# Minibinder design against an Amphimedon queenslandica death domain-containing protein

This site on a death domain-containing protein from the sponge Amphimedon queenslandica mixes nonpolar side chains with lysines and an arginine, on helices next to an N-terminal loop. A binder has to cover the greasy surface without leaving the nearby charges cut off from both water and a partner.

Target sequence: MATNPEELKRAFDRELNITDFRLVWEKAGVLAGRWDSIGILLGISYKKLYEIESETKTARGCLQKVFDCWLSRNYDYKSHGVPTLRMLCNSIKSNSGGADLALAIEIAKEYAINLTSSGKATTSPVDTSSK

Starting minibinder, 94 residues: SYEAAFQYFKAVYEGIIAKLDKVIAQAQEAARNGASEARLEELGDTAFSLYVKMMLAHDDIENEELRENEELKALREEIEKKYKEVLRILEEAQ

All structures and outcomes here are computed, and none has been checked by experiment.

At the start, binder helix 2 lays F48, Y51, V52, M55 and L56 across a patch that includes target P5, L8, F12 and I105. Its acids D45, D59 and D60 pair with target K109, R86 and K93, respectively. Binder helix 4 covers the target's N-terminal stretch, A2 to P5. Each step mutates the incumbent, the best design so far, and is compared with it.

1. K53Y/L56Y, in helix 2, ranks worse and is dropped. Y53 rests on target L101 as the lysine does. Y56 keeps the leucine's contacts with target F12, C89 and K93, reaches L101 and hydrogen bonds to the A104 backbone, while binder Y83 stops packing against target T3. The larger rings may shift the binder's seating, so added contacts need not mean a better fit.

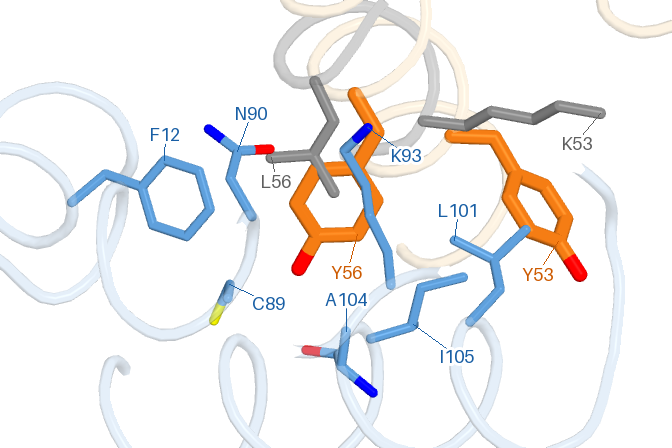
K53Y/L56Y near target F12, C89, K93, L101 and A104, with old side chains gray, new ones orange and target residues blue. Dashes in these pictures mark polar contacts in a single prediction; the text follows the consensus of the predictions, so the two can differ.

2. V52A/E80M is predicted to weaken binding greatly and is discarded. In the incumbent, V52 of helix 2 lies against target I105, and E80 of helix 4 touches target P5 near the like-charged E6. The variant cannot be placed reliably on the target. Shrinking the valine may leave a gap, but the two mutations are not separated.

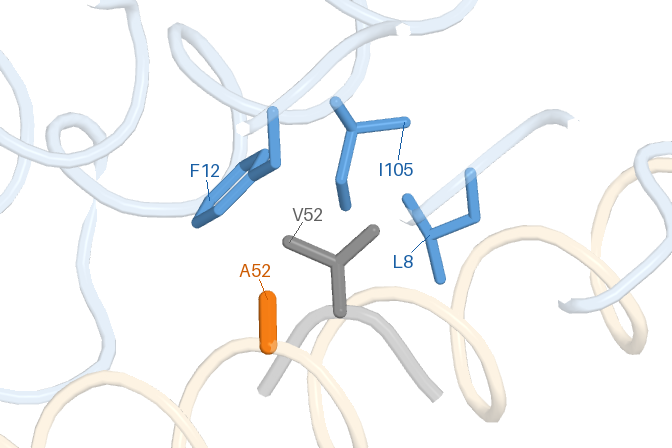
V52A beside target L8, F12 and I105.

3. With D60E the modelled interface improves, and this variant becomes the incumbent. The helix 2 acid keeps its salt bridge to target K93, although the backbone hydrogen bond from binder L56 to that lysine disappears. Glutamate's extra methylene plausibly lets the charges meet in a more relaxed geometry.

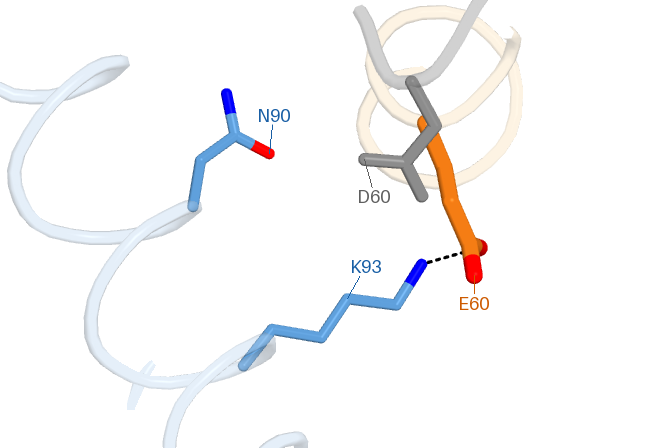
D60E with target N90 and K93.

4. A57I/D59E, in helix 2, is far inferior by the score and is not kept. Position 57 stays marginal, grazing target K93 as alanine and L101 as isoleucine. E59 retains the salt bridge to target R86 and the hydrogen bond to N90, and also touches F12. Further along, binder F48 trades target A108 for T3, and binder S49 trades I105 for K109. This suggests a displaced helix, which either mutation could cause.

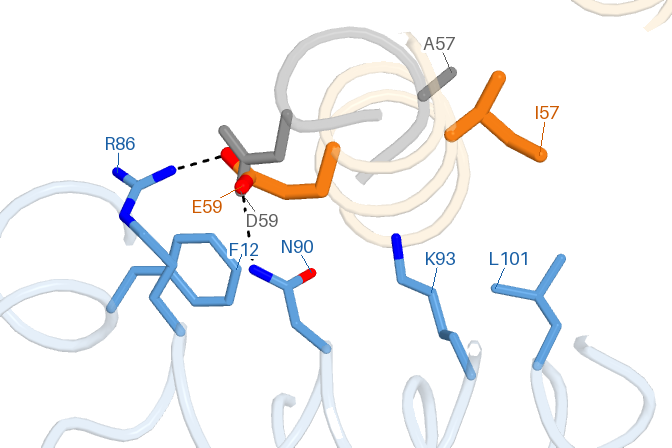
A57I/D59E among target F12, R86, N90, K93 and L101.

5. L56P/L87R is computed to be highly unfavorable, so the incumbent stays. L56 normally fits against target F12, C89 and K93, and L87 of helix 4 against target A2 and N4. No trustworthy complex emerges for the variant. Proline lacks a backbone NH and probably disturbs helix 2, while arginine puts a charge in place of a nonpolar contact.

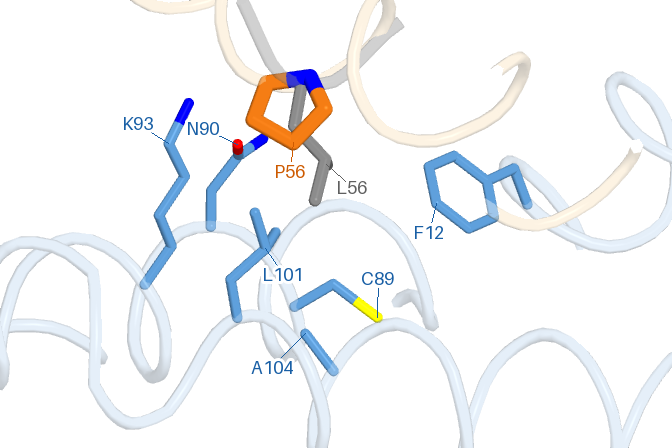
L56P, superimposed on the incumbent's pose, near target F12, C89 and K93.

6. V52A/Y83N ranks far worse and is set aside. It shrinks the valine facing target I105 and removes the helix 4 tyrosine that covers target P5 and hydrogen bonds to the T3 backbone. The variant's binding mode is uncertain. Both variants containing V52A fare badly, which casts suspicion on it without isolating it.

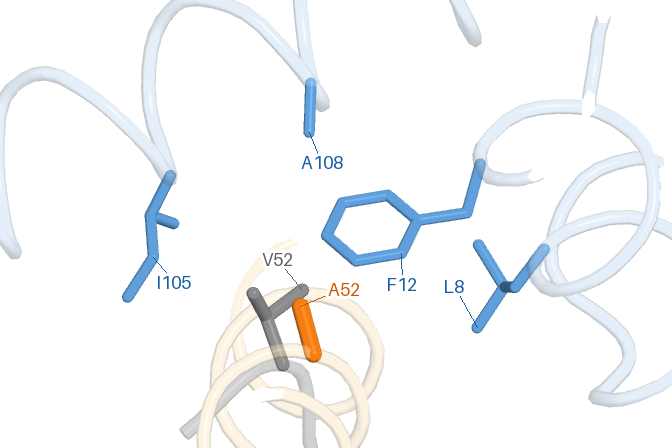
V52A facing target L8, F12, I105 and A108.

7. D45N/F48I, in helix 2, leaves predicted binding about the same and is not adopted. N45 touches target K109 without the salt bridge. I48 keeps target L8 and K109 but gives up A108, which binder V52 picks up amid other small rearrangements. Together, a neutral amide and a smaller hydrophobe appear adequate at this end.

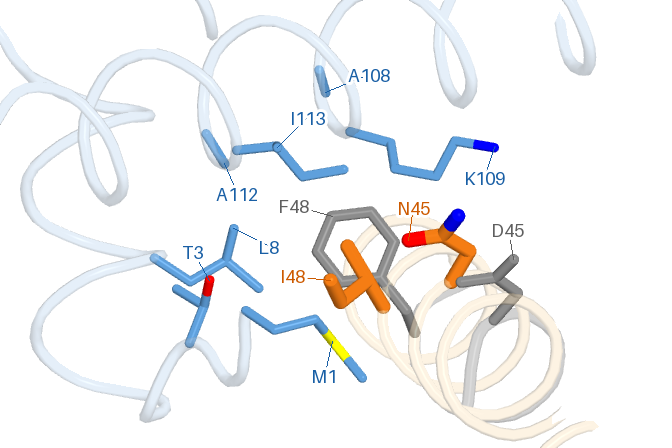
D45N/F48I with target T3, L8, A108 and K109.

8. The modelled interface deteriorates sharply with D59W/Y83R, and the incumbent stands. Tryptophan cannot reproduce the charge pairing of binder D59 with target R86. Arginine replaces the ring that lies on target P5 and the hydroxyl that bonds to the T3 backbone. With both interface helices altered and no dependable structure for the variant, the blame cannot be divided.

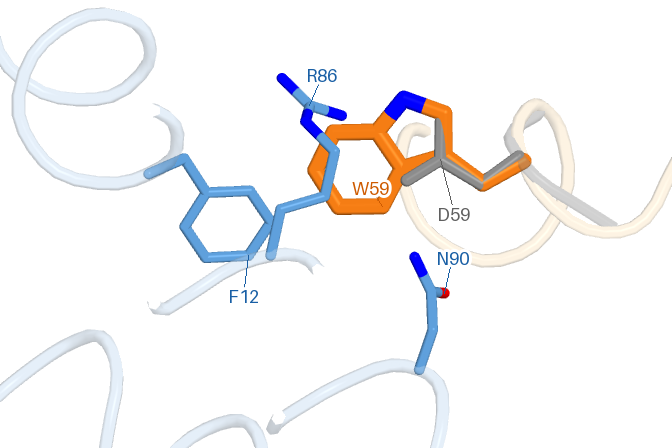
D59W, overlaid on the incumbent's pose, beside target F12, R86 and N90.

9. D45Y/E60Y is predicted to weaken binding by a wide margin and is dropped. Both helix 2 positions lose their salt bridges: Y45 lies against target I105 and K109, while Y60 leaves target K93 and only brushes S94. Since step 7 tolerates a neutral residue at 45, the lost K93 pairing is the likelier cause, though the bulk of Y45 may contribute.

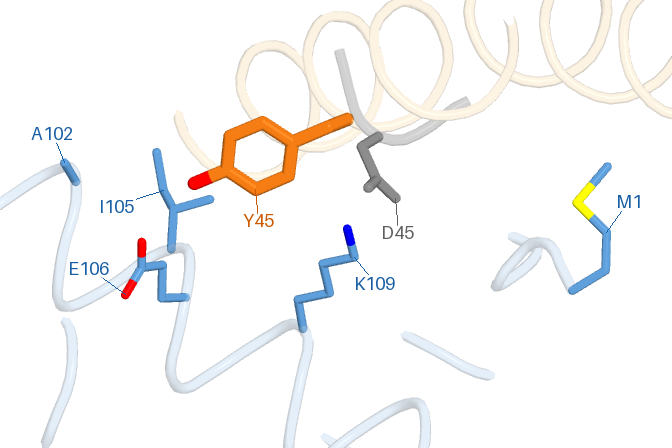
D45Y near target I105, E106 and K109.

10. K19G/K84V is superior by the score, and both mutations carry forward. Position 19, in helix 1, makes no lasting contact with the target in either form. V84, in helix 4, touches target P5 as the lysine does. A compact nonpolar side chain may suit the proline ring better, and shedding positive charge may help near a basic site, but neither mutation is tested alone.

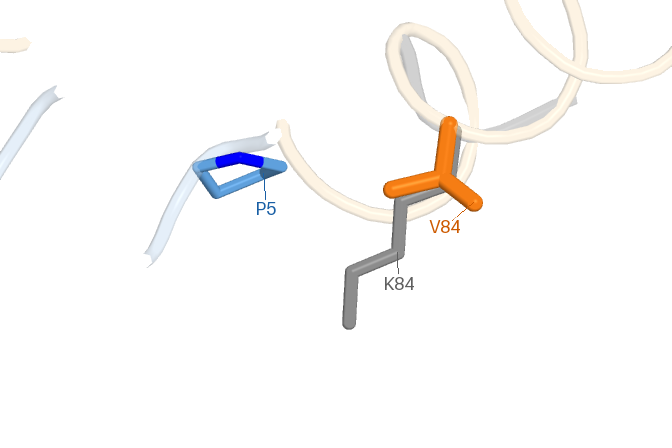
K84V next to target P5.

11. Y51F/Y83W is computed to be unfavorable and is not retained. F51, in helix 2, preserves the contacts with target P5 and L8. W83 spreads over target N4, P5 and L8 but loses the hydrogen bond to the T3 backbone, and binder M55 loses touch with target K9. The missing hydrogen bond is a reasonable, unproven explanation.

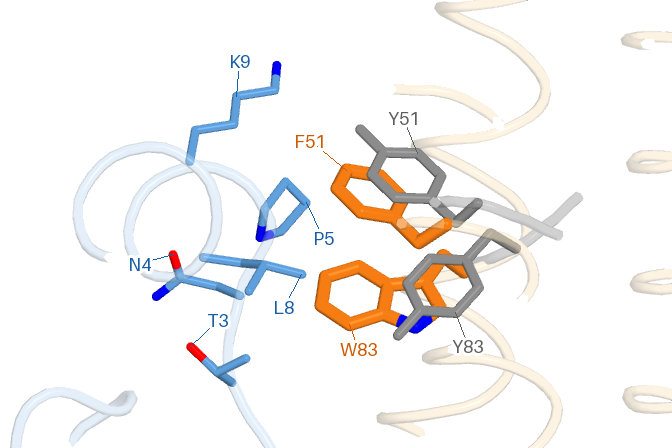
Y51F/Y83W against target T3, N4, P5, L8 and K9.

12. E41Q ranks about level with the incumbent, which stays. Neither side chain at this helix 2 position engages the target consistently, so the charge seems to matter little. Binder F48 loses its contact with target I105 at no evident cost.

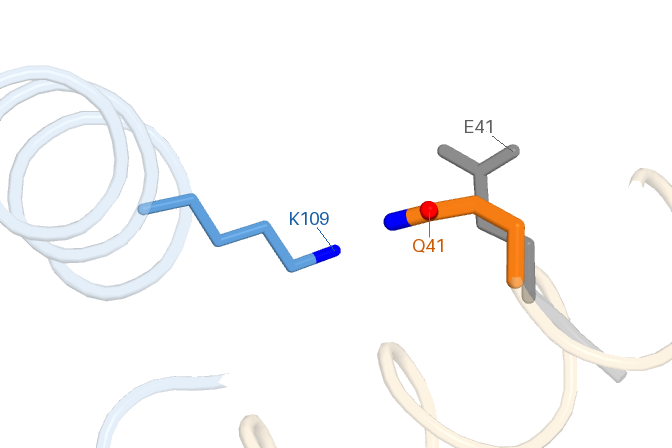
E41Q and target K109.

13. Y8A/R32K is computed to be roughly neutral and is left behind. Both positions are in helix 1, off the interface before and after. Binder F48 slips from target I105 and binder L56 from target K93, which suggests that these particular contacts are dispensable.

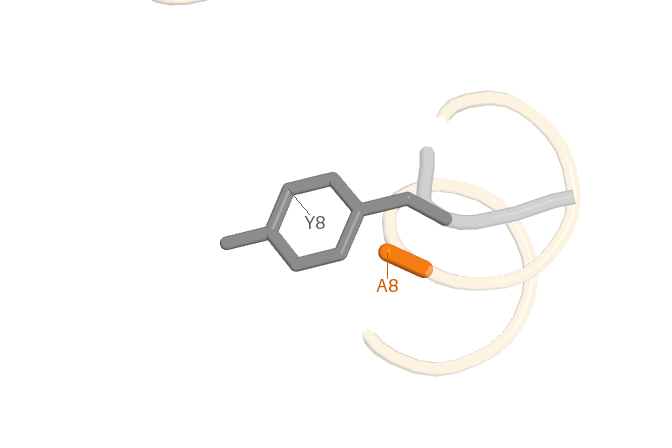
Y8A on the binder, with no target residue near enough to draw.

14. E41Q/E80S is inferior by the score, and the incumbent holds. Q41 now hydrogen bonds to the backbone of target M1. In this incumbent, E80 touches target P5 and forms a salt bridge with K9, and the short serine does neither. Because E41Q alone is neutral in step 12, the loss most likely comes from E80S.

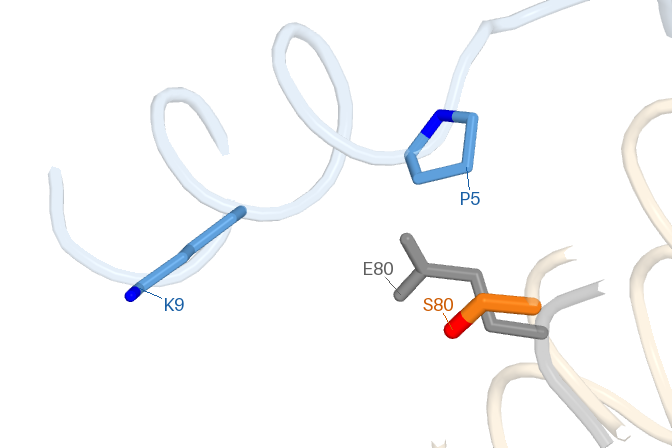
E80S with target P5 and K9.

15. M55G/Y83Q ranks much worse and is discarded. M55, in helix 2, lies against target L8, K9 and F12. Glycine offers no side chain there and tends to destabilize helices, while glutamine removes the aromatic cover from target P5. The variant has no reliable placement, and either loss could be responsible.

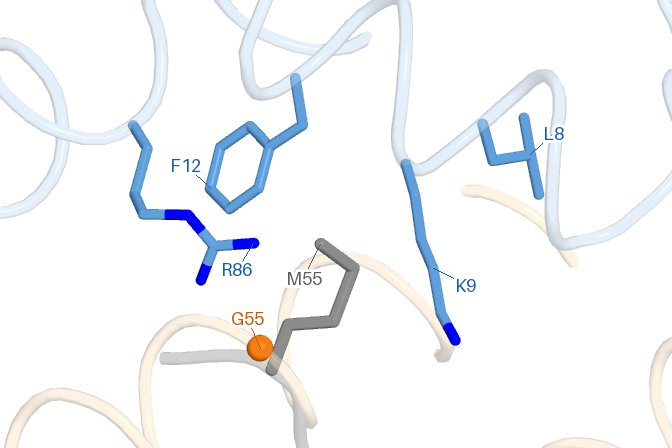
M55G near target L8, K9, F12 and R86.

16. V12T/I16Y is predicted to strengthen binding and becomes the incumbent. Neither helix 1 position holds a persistent target contact, before or after, though binder K53 gains one with target I105. An indirect effect on helix packing is possible, but the contacts do not really explain the gain.

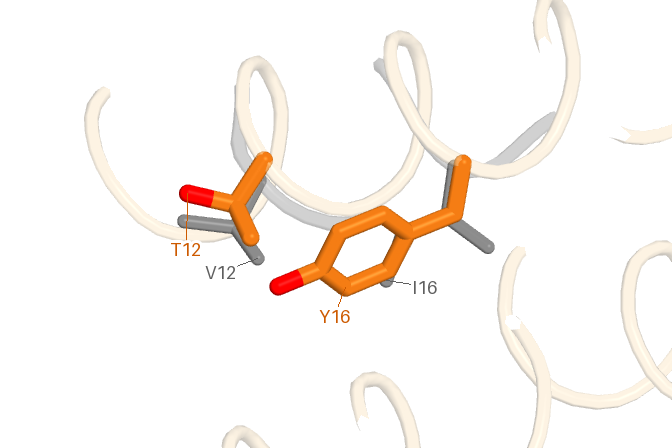
V12T/I16Y on the binder, with no target residue within drawing range.

The best design overall is the incumbent after step 16, V12T/I16Y/K19G/D60E/K84V. It ranks far better than the start, and its interface is predicted with confidence.

Final sequence: SYEAAFQYFKATYEGYIAGLDKVIAQAQEAARNGASEARLEELGDTAFSLYVKMMLAHDEIENEELRENEELKALREEIEKKYVEVLRILEEAQ

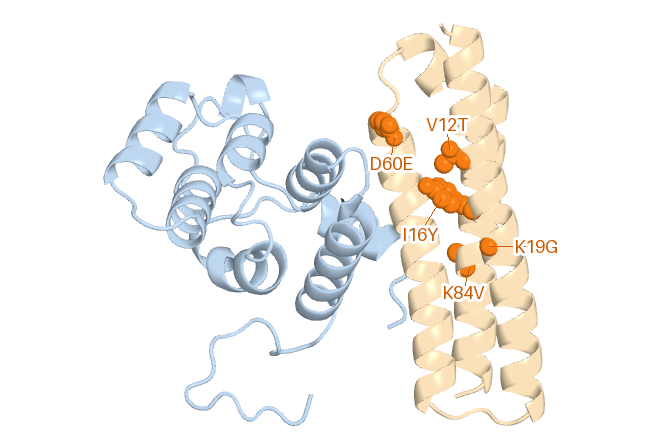
The whole final complex, with the target pale blue, the binder pale orange and side chains that differ from the start as orange spheres.

The predictions favor a nonpolar face on helix 2, with Y51 on target P5 and L8, V52 on I105, M55 on L8 and F12, and L56 on F12 and C89. They also favor acids opposite the target's basic residues: aspartate at binder 59 for R86, glutamate at 60 for K93 and glutamate at 80 for K9. On helix 4 they prefer Y83, which both covers target P5 and bonds to the T3 backbone, alongside nonpolar V84 and L87. Every variant lacking Y83 ranks worse, although each carries a second mutation. Binder positions 41, 45 and 48 accept conservative changes. Mostly on the evidence of paired mutations, the things to avoid are shrinking V52 or M55, putting proline or glycine in the contact face of helix 2, and replacing L56 or the acids at 59 and 60 with bulky aromatics.